# Minibinder variants against Helicobacter IceA2

The target was the IceA2 protein from Helicobacter.

Target sequence: MAYIVKLENNQAKLYENGSYKRSVGSNVSSANCSDEWTICIEKGLAKLYTTKTGSFKRSIGESNAVSAQVNGDSIFISYANGTTKEYKASSGSFVRSC

Starting minibinder: SRKAILTRHFDRFEEAAARAAKDPARFLAVIDHTVDVANELLKDSDRLIKLFNPVGSNMNDAYYAKSEKELKENVRLAREAFDKLIRAMQ

This is the structural model for those sequences.
């Protein structure tokens, strides 16, 4: 099973195996997902949702986020100043600057 | 009832927001706990999950507020979204 995310109508639309399942977020400018976590950039903040339910979990990181990637429990957030930082999805804790 | 539990936790969020400048760590902990409680209580309803998501998002926006004015606005938006959720649970 594989989830992908597409941006449409300022929301992150989640498809499982090609079938639309749910939408998350508002004012979404960038989104990425795994089968467990979906990360959206909403007005410069990274917002985390559970992929399989669409439930909001937490905001992660700092203001002025422009994009983020998901790899397992790792969230990599890139900021407007060109820096990228790693966080844990499960706790929101900062791990390192990249 | 789920409504009563959610209302108590949202009231705690508003109380913690009033002291957010003095104790930002507690404010975040209250927000995270409120989200966890709500997600557990609402887990079986896609419709109610969608109505709660703006509540959680606005509570977190309040944590990131850069001024008291911005904090109060995000608390107001969270309350507005919360009231909509509660009305839907009738």
């Amino acid at each position: 099973m594989a989830y992908i995310v597409k941006l449409e109508n300022n929301q992150a639309k989640l498809y499982e195996n090609g079938s639309y399942k749910r939408s998350v977020g508002s004012n979404v400018s960038s989104a990425n997902c795994s089968d467990e976590w979906t990360i959206c950039i909403e007005k410069g903040l990274a917002k985390l949702y559970t992929t399989k339910t669409g439930s909001f979990k937490r905001s992660i990181g700092e203001s002025n986020a422009v994009s983020a990637q998901v790899n397992g429990d790792s969230i990599f957030i890139s900021y407007a100043n060109g820096t990228t930082k790693e966080y844990k999805a499960s706790s929101g804790s900062f791990v390192r600057s990249c | 009832s789920r409504k009563a539990i959610l209302t108590r936790h949202f009231d705690r969020f508003e109380e913690a927001a009033a002291r957010a400048a003095k104790d930002p760590a507690r404010f975040l902990a209250v927000i995270d706990h409120t989200v966890d409680v709500a997600n557990e209580l609402l887990k079986d309803s896609d419709r109610l999950i969608k109505l709660f998501n703006p509540v959680g998002s606005n509570m977190n926006d309040a944590y990131y507020a850069k001024s008291e004015k911005e904090l109060k606005e995000n608390v107001r938006l969270a309350r507005e979204a919360f009231d909509k959720l509660i009305r839907a649970m009738q």

All structures and binding outcomes here were predicted by computer, and none was measured.

## N39W

Asn39, on the binder's second helix, hydrogen-bonded to the backbone of target Phe56, a loop residue. Following N39W, the target was predicted to be bound far worse than by the starting design. The variant could not be placed on the target with confidence. Tryptophan was probably too bulky to reach the backbone as the small amide had.

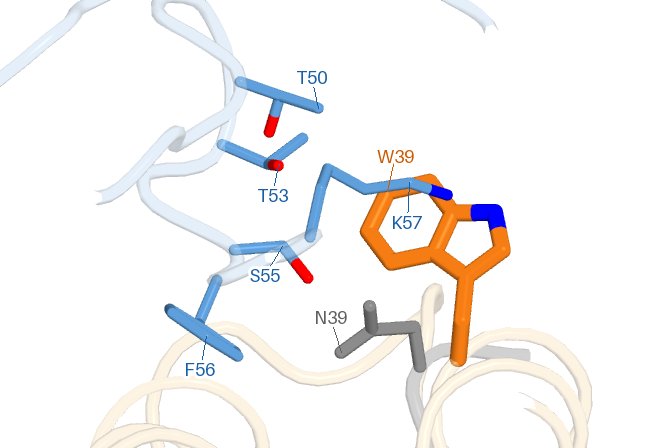
N39W near target Thr50, Thr53, Ser55, Phe56 and Lys57, with the old side chain in gray, the new one in orange and target residues in blue. Only one of the repeated predictions is pictured each time, with dashes for its possible hydrogen bonds; some don't hold up in repeat predictions, and the text doesn't count them.

## V35R

Binder Val35, one turn earlier on that helix, packed against target Phe56 and Lys57. The V35R variant's predicted engagement with the target faded sharply. Again no reliable binding arrangement emerged. Arginine would put a long, positive side chain beside the target's Lys57, where a compact nonpolar one likely fitted better.

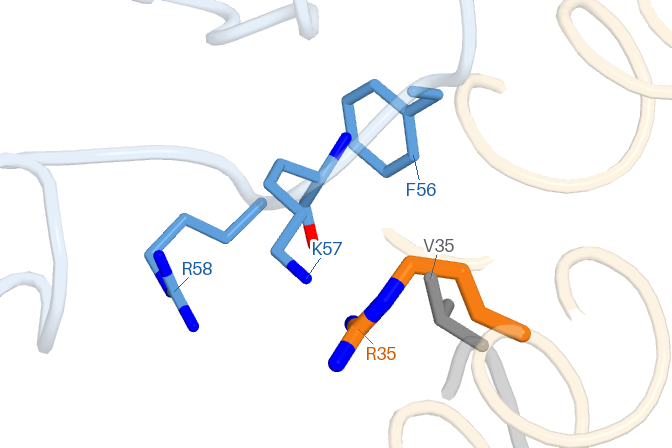
V35R with target Phe56, Lys57 and Arg58.

## Y64I

Tyr64, on the binder's third helix, lay against target Leu45, Ser59, Gly61 and Glu62 and hydrogen-bonded to the Gly61 backbone. The modelled interaction of the Y64I variant lost a great deal of strength against the starting design. Isoleucine touched only Leu45. It apparently lacked the reach to cover the neighboring target loop, and it had no hydroxyl to offer the backbone.

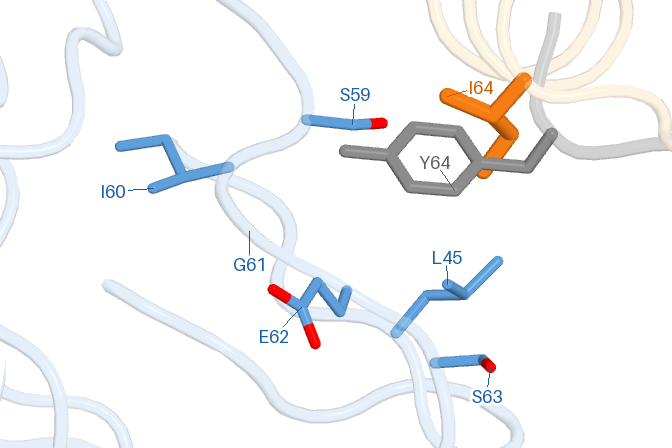
Y64I with target Leu45, Ser59, Ile60, Gly61, Glu62 and Ser63.

## L42F

Leu42, on the binder's second helix, had no consistent contact with the target. Under L42F, the interface was predicted to become stronger, and the substitution was carried forward. Phenylalanine also stayed clear of the target, so the contacts did not explain the gain. The ring may have improved packing within the binder.

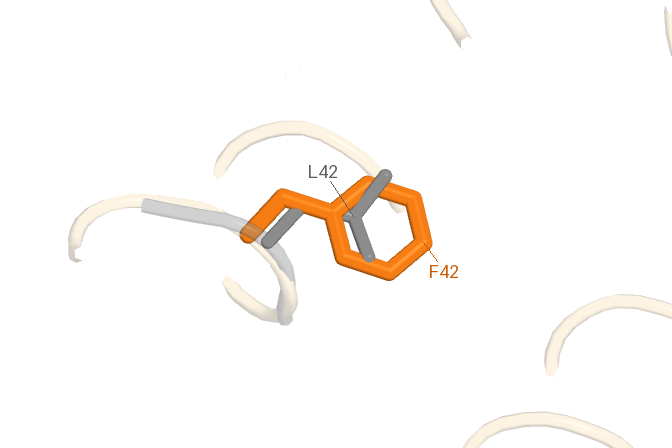
L42F, with no target residue near enough to draw.

## G56Q and S57G

On the binder's third helix, Gly56 grazed target Phe56, while Ser57 hydrogen-bonded to target Lys47 through both backbone and side chain. With G56Q and S57G, the binder was expected to bind much less strongly than the best design so far.

It settled into a different orientation. Gln56 hydrogen-bonded to target Lys47 and Tyr49 and packed on Phe56, while the new Gly57 only brushed that ring. The added bonds apparently did not compensate for the lost serine contacts and the shift, although neither substitution was tested alone.

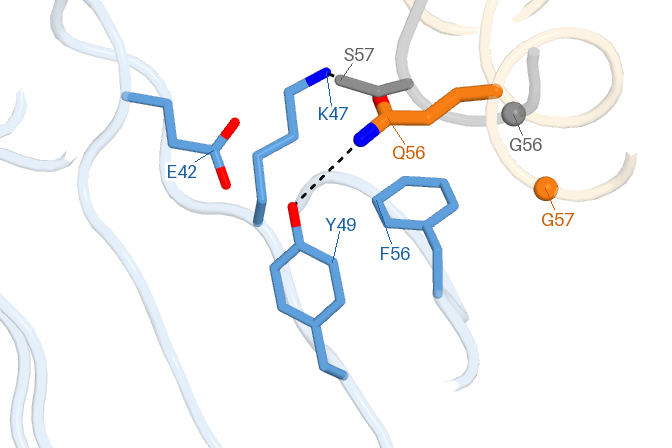
G56Q and S57G with target Glu42, Lys47, Tyr49 and Phe56.

## D32E and L77K

Neither Asp32, on the binder's second helix, nor Leu77, on its fourth, touched the target consistently. The complex with the binder bearing D32E and L77K was predicted to be tighter than with the best design so far, and both substitutions were kept.

The longer Glu32 reached target Arg58 to form a salt bridge. Lys77 sat near target Lys43, a pairing of like charges that would normally be unfavorable. The gain could not be assigned to either substitution.

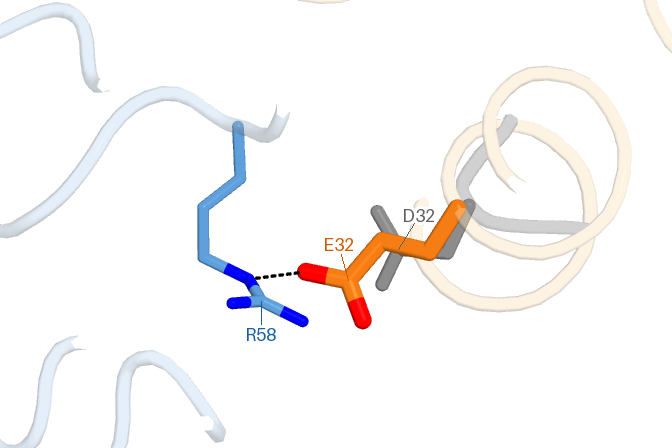
D32E with target Arg58.

## N39M

This variant replaced binder Asn39, the partner of the target's Phe56 backbone, with methionine. After N39M, predicted binding was far worse than for the best design so far. Met39 made no lasting target contact, and binder Asn53 stopped packing on target Ser55. Since even a flexible replacement fared badly, the missing amide probably mattered as well as size.

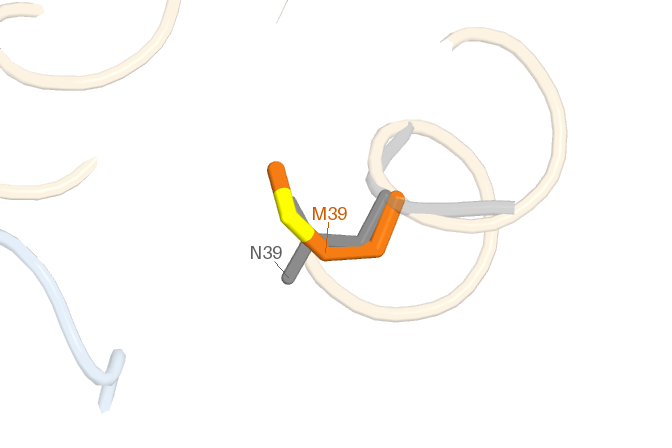
N39M, with the old binder laid onto the new pose and no target residue near enough to draw.

## N60D

Asn60, on the binder's third helix, packed on target Phe56 and Ser59 and hydrogen-bonded to the Ser59 backbone. The N60D variant's computed engagement with the target dropped steeply. Yet Asp60 kept those contacts and added a hydrogen bond to the Ser59 side chain, so the contacts did not account for the loss. One possibility was the cost of partly burying a negative charge against the target's Phe56 ring.

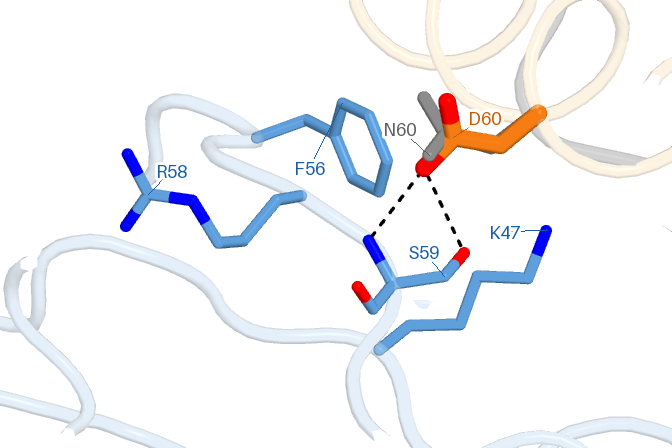
N60D with target Lys47, Phe56, Arg58 and Ser59.

## G56S and N60R

Binder Gly56 lightly touched target Phe56, and Asn60, a turn further along, contacted Phe56 and Ser59. The predicted interaction of the G56S and N60R variant lost much strength against the best design so far. No dependable placement was found. Arginine may have been repelled by target Lys57 and Arg58, or serine may have crowded Phe56, but the effects could not be separated.

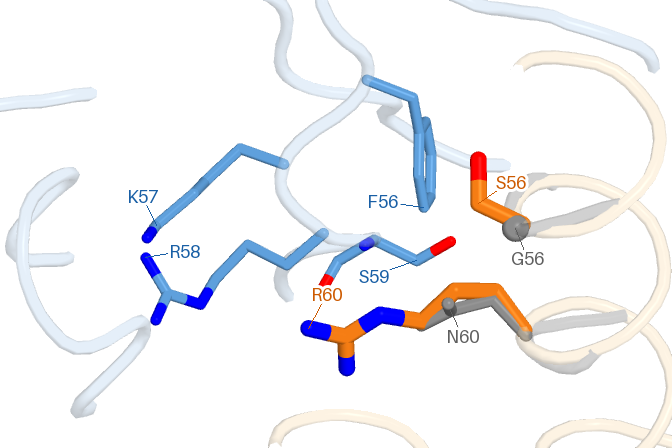
N60R and G56S with target Phe56, Lys57, Arg58 and Ser59, the variant laid onto the earlier design's pose.

## S57T and D61Y

Binder Ser57 and Asp61, on the third helix, both held target Lys47, the serine by hydrogen bonds and the aspartate by a salt bridge. Under S57T and D61Y, the modelled interface became much weaker.

Thr57 kept the backbone hydrogen bond and packed on target Phe56, but lost the side-chain bond. Tyr61 lay against target Lys43, Leu45 and Lys47. Together the substitutions traded polar partners of Lys47 for packing, which likely suited its charged tip poorly.

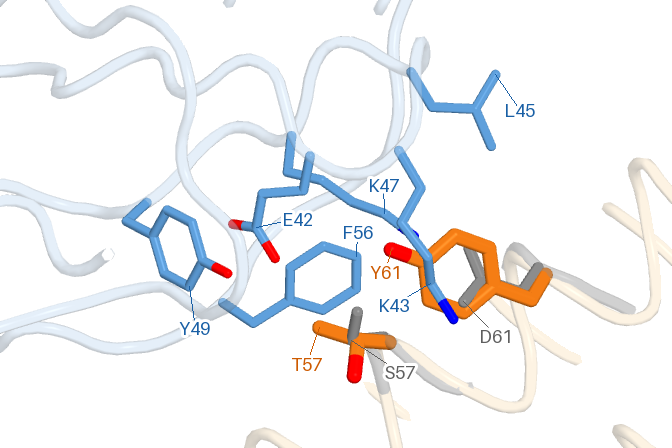
S57T and D61Y with target Glu42, Lys43, Leu45, Lys47, Tyr49 and Phe56.

## N39H and L71Q

Binder Asn39 bonded to the target's Phe56 backbone, whereas Leu71, on the fourth helix, had no stable target contact. Edited by N39H and L71Q, the binder was expected to bind far less strongly.

His39 merely skimmed target Thr50, Thr53 and Ser55, and Gln71 remained out of contact. Binder Tyr64 also lost its packing on target Gly61 and Glu62. Histidine, though polar, did not reproduce the backbone bond. That fitted the earlier losses at position 39, but L71Q may have contributed.

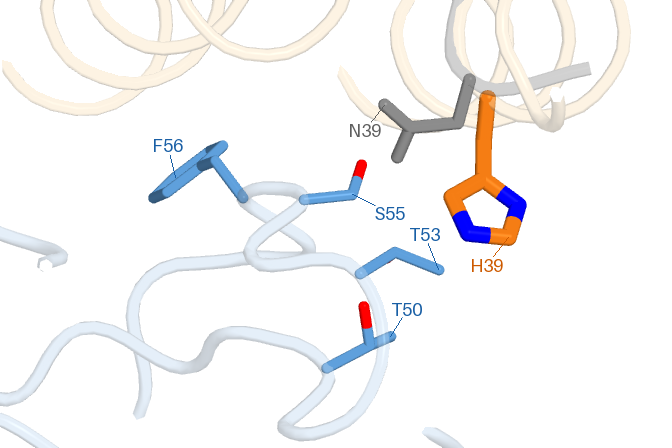
N39H with target Thr50, Thr53, Ser55 and Phe56.

## N53V and D61S

Asn53, on the binder's third helix, hydrogen-bonded to the backbone of target Gly54 and Phe56 and packed on Ser55 and Phe56. Binder Asp61 paired with target Lys47. The complex bearing N53V and D61S was predicted to be far looser than with the best design so far.

The binder's position on the target became uncertain. Valine has no side-chain hydrogen-bonding group and serine has no charge, so either change could have removed an anchor.

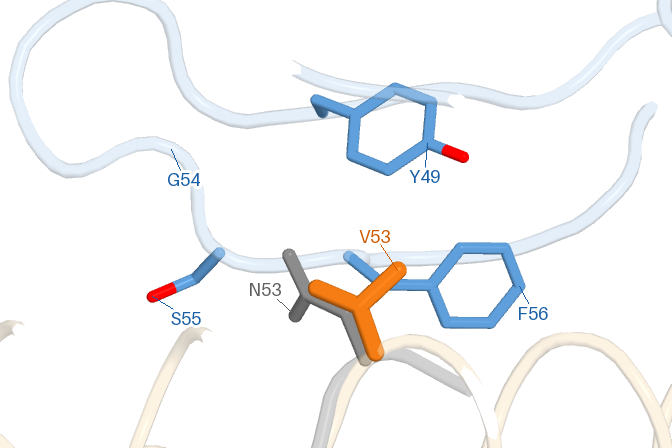
N53V with target Tyr49, Gly54, Ser55 and Phe56, the variant laid onto the earlier design's pose.

## E32Q

Binder Glu32 formed a salt bridge with target Arg58. Following E32Q, the target was predicted to be bound about as well as by the best design so far, which kept its glutamate.

Gln32 only grazed Arg58, and the salt bridge between binder Asp36 and target Lys57 also disappeared. These charge pairs therefore seemed to add little, perhaps because water competed for them. This cast doubt on the Glu32 salt bridge as the source of the earlier gain.

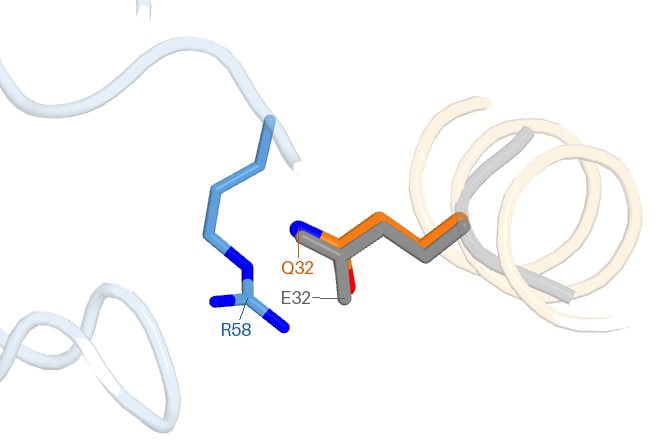
E32Q with target Arg58.

## N53L

Here binder Asn53, which bonded to the backbone of target Gly54 and Phe56, was replaced on its own. The N53L variant's predicted engagement with the target fell off greatly.

Leu53 packed on target Tyr49, Ser55 and Phe56 but made no hydrogen bonds. Binder Lys77 also no longer sat near target Lys43. Leucine is close to asparagine in size, so the loss pointed to the amide's bonds with the loop backbone.

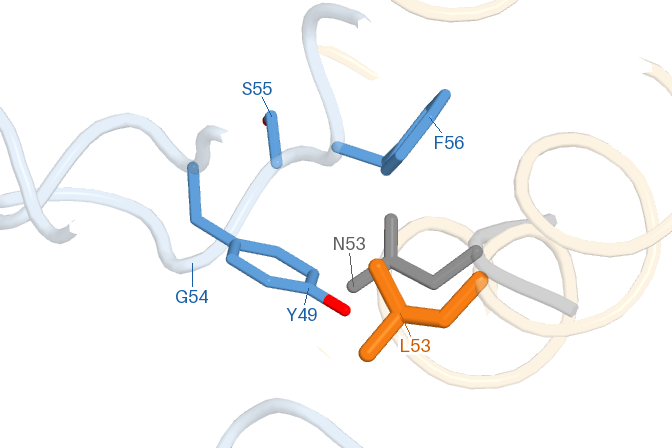
N53L with target Tyr49, Gly54, Ser55 and Phe56.

## N60Y

Binder Asn60 rested on target Phe56 and Ser59 and bonded to the Ser59 backbone. The computed interaction of the N60Y variant gained strength over the best design so far, and the substitution was carried forward.

Tyr60 packed across target Phe56, Arg58 and Ser59. The backbone hydrogen bond was lost, as were the salt bridges from binder Glu32 and Asp36 to target Arg58 and Lys57. A broad, uncharged ring apparently more than made up for them, consistent with the poor showing of both variants that carried a charge here.

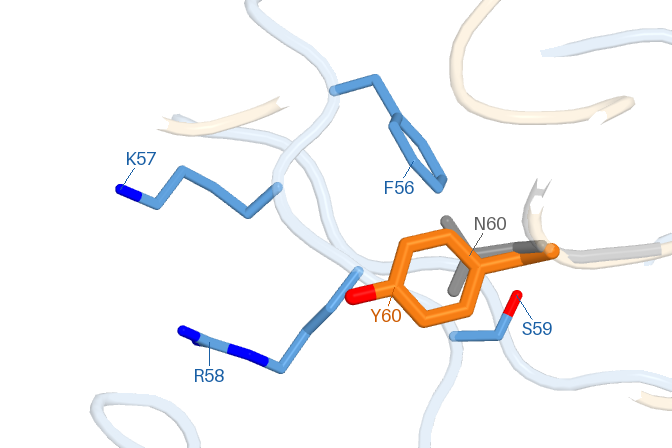
N60Y with target Phe56, Lys57, Arg58 and Ser59.

## Y64W

Binder Tyr64 covered target Leu45, Ser59, Gly61 and Glu62 and bonded to the Gly61 backbone. Under Y64W, the interface was predicted to become weaker.

Trp64 still packed on target Leu45, Gly61 and Glu62, but lost Ser59 and the hydrogen bond. Binder Asn53 also stopped packing on target Ser55. The penalty was smaller than isoleucine's had been on the starting design, suggesting that an aromatic ring did part of the job and tyrosine's shape and hydroxyl did the rest.

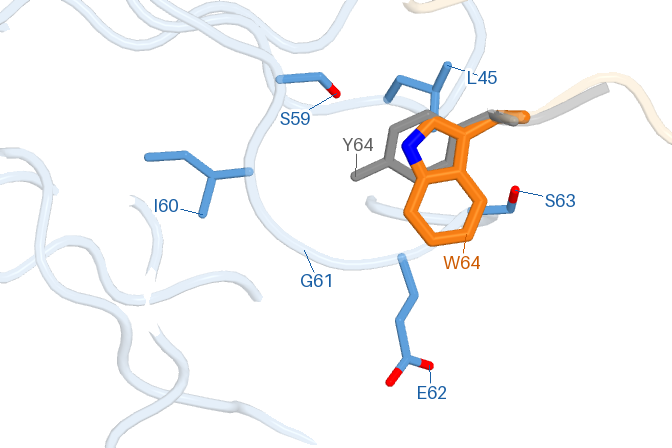
Y64W with target Leu45, Ser59, Ile60, Gly61, Glu62 and Ser63.

## L6F

Leu6, on the binder's first helix, made no consistent target contact. With L6F, the binder was expected to bind about as strongly as the best design so far, and the substitution was not kept. Phe6 also stayed off the target, which probably explained the lack of effect.

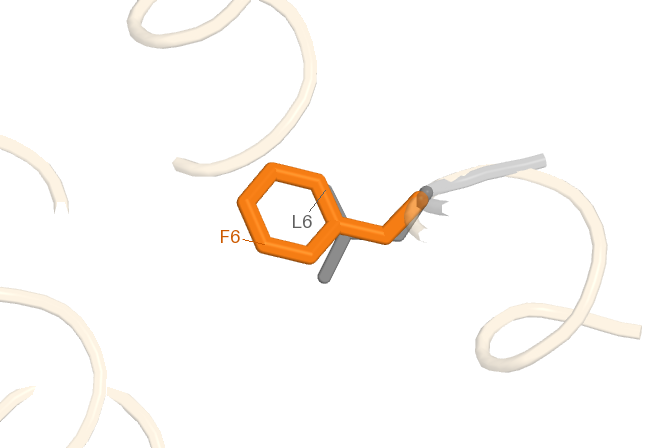
L6F, with no target residue near enough to draw.

## Final design

The best design overall carried D32E, L42F, N60Y and L77K. It was predicted to bind far better than the starting design, with a confidently modelled interface.

Final sequence: SRKAILTRHFDRFEEAAARAAKDPARFLAVIEHTVDVANELFKDSDRLIKLFNPVGSNMYDAYYAKSEKELKENVRKAREAFDKLIRAMQ

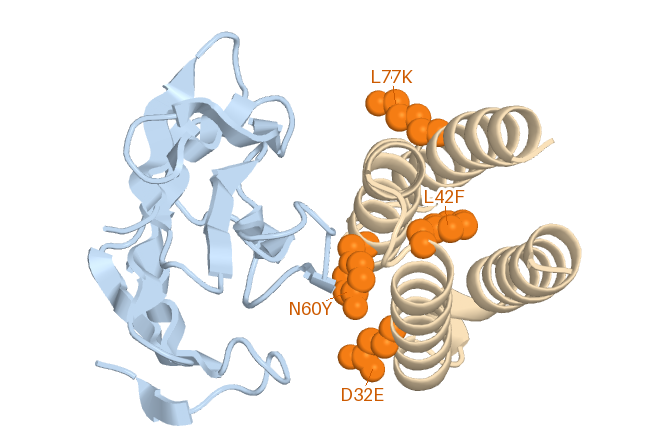
The whole final complex, with the target in pale blue, the binder in pale orange and the side chains that differ from the start as orange spheres.

## What IceA2 wanted from a binder

The predictions favored a binder built around target Phe56. Asparagines at binder positions 39 and 53 hydrogen-bonded to that loop's backbone, and every variant replacing either fared much worse. Compact nonpolar residues packed alongside, Val35 on target Phe56 and Lys57, and Ile49, which was never varied, on target Ser55.

Tyrosine was favored at binder positions 60 and 64, the first covering target Phe56, Arg58 and Ser59, and the second spanning Leu45 and the Gly61 loop while bonding to its backbone. Target Lys47 appeared to want a small hydroxyl at binder position 57 and an acid at 61, with glycine retained at 56, although these positions were changed only in paired substitutions. Phe42 helped the binder in the predictions without touching the target.

The predictions argued against arginine at binder position 35, a charge at 60, and trading the bonds of Asn39, Asn53 or Tyr64 for nonpolar bulk. The salt bridges to target Lys57 and Arg58 appeared dispensable.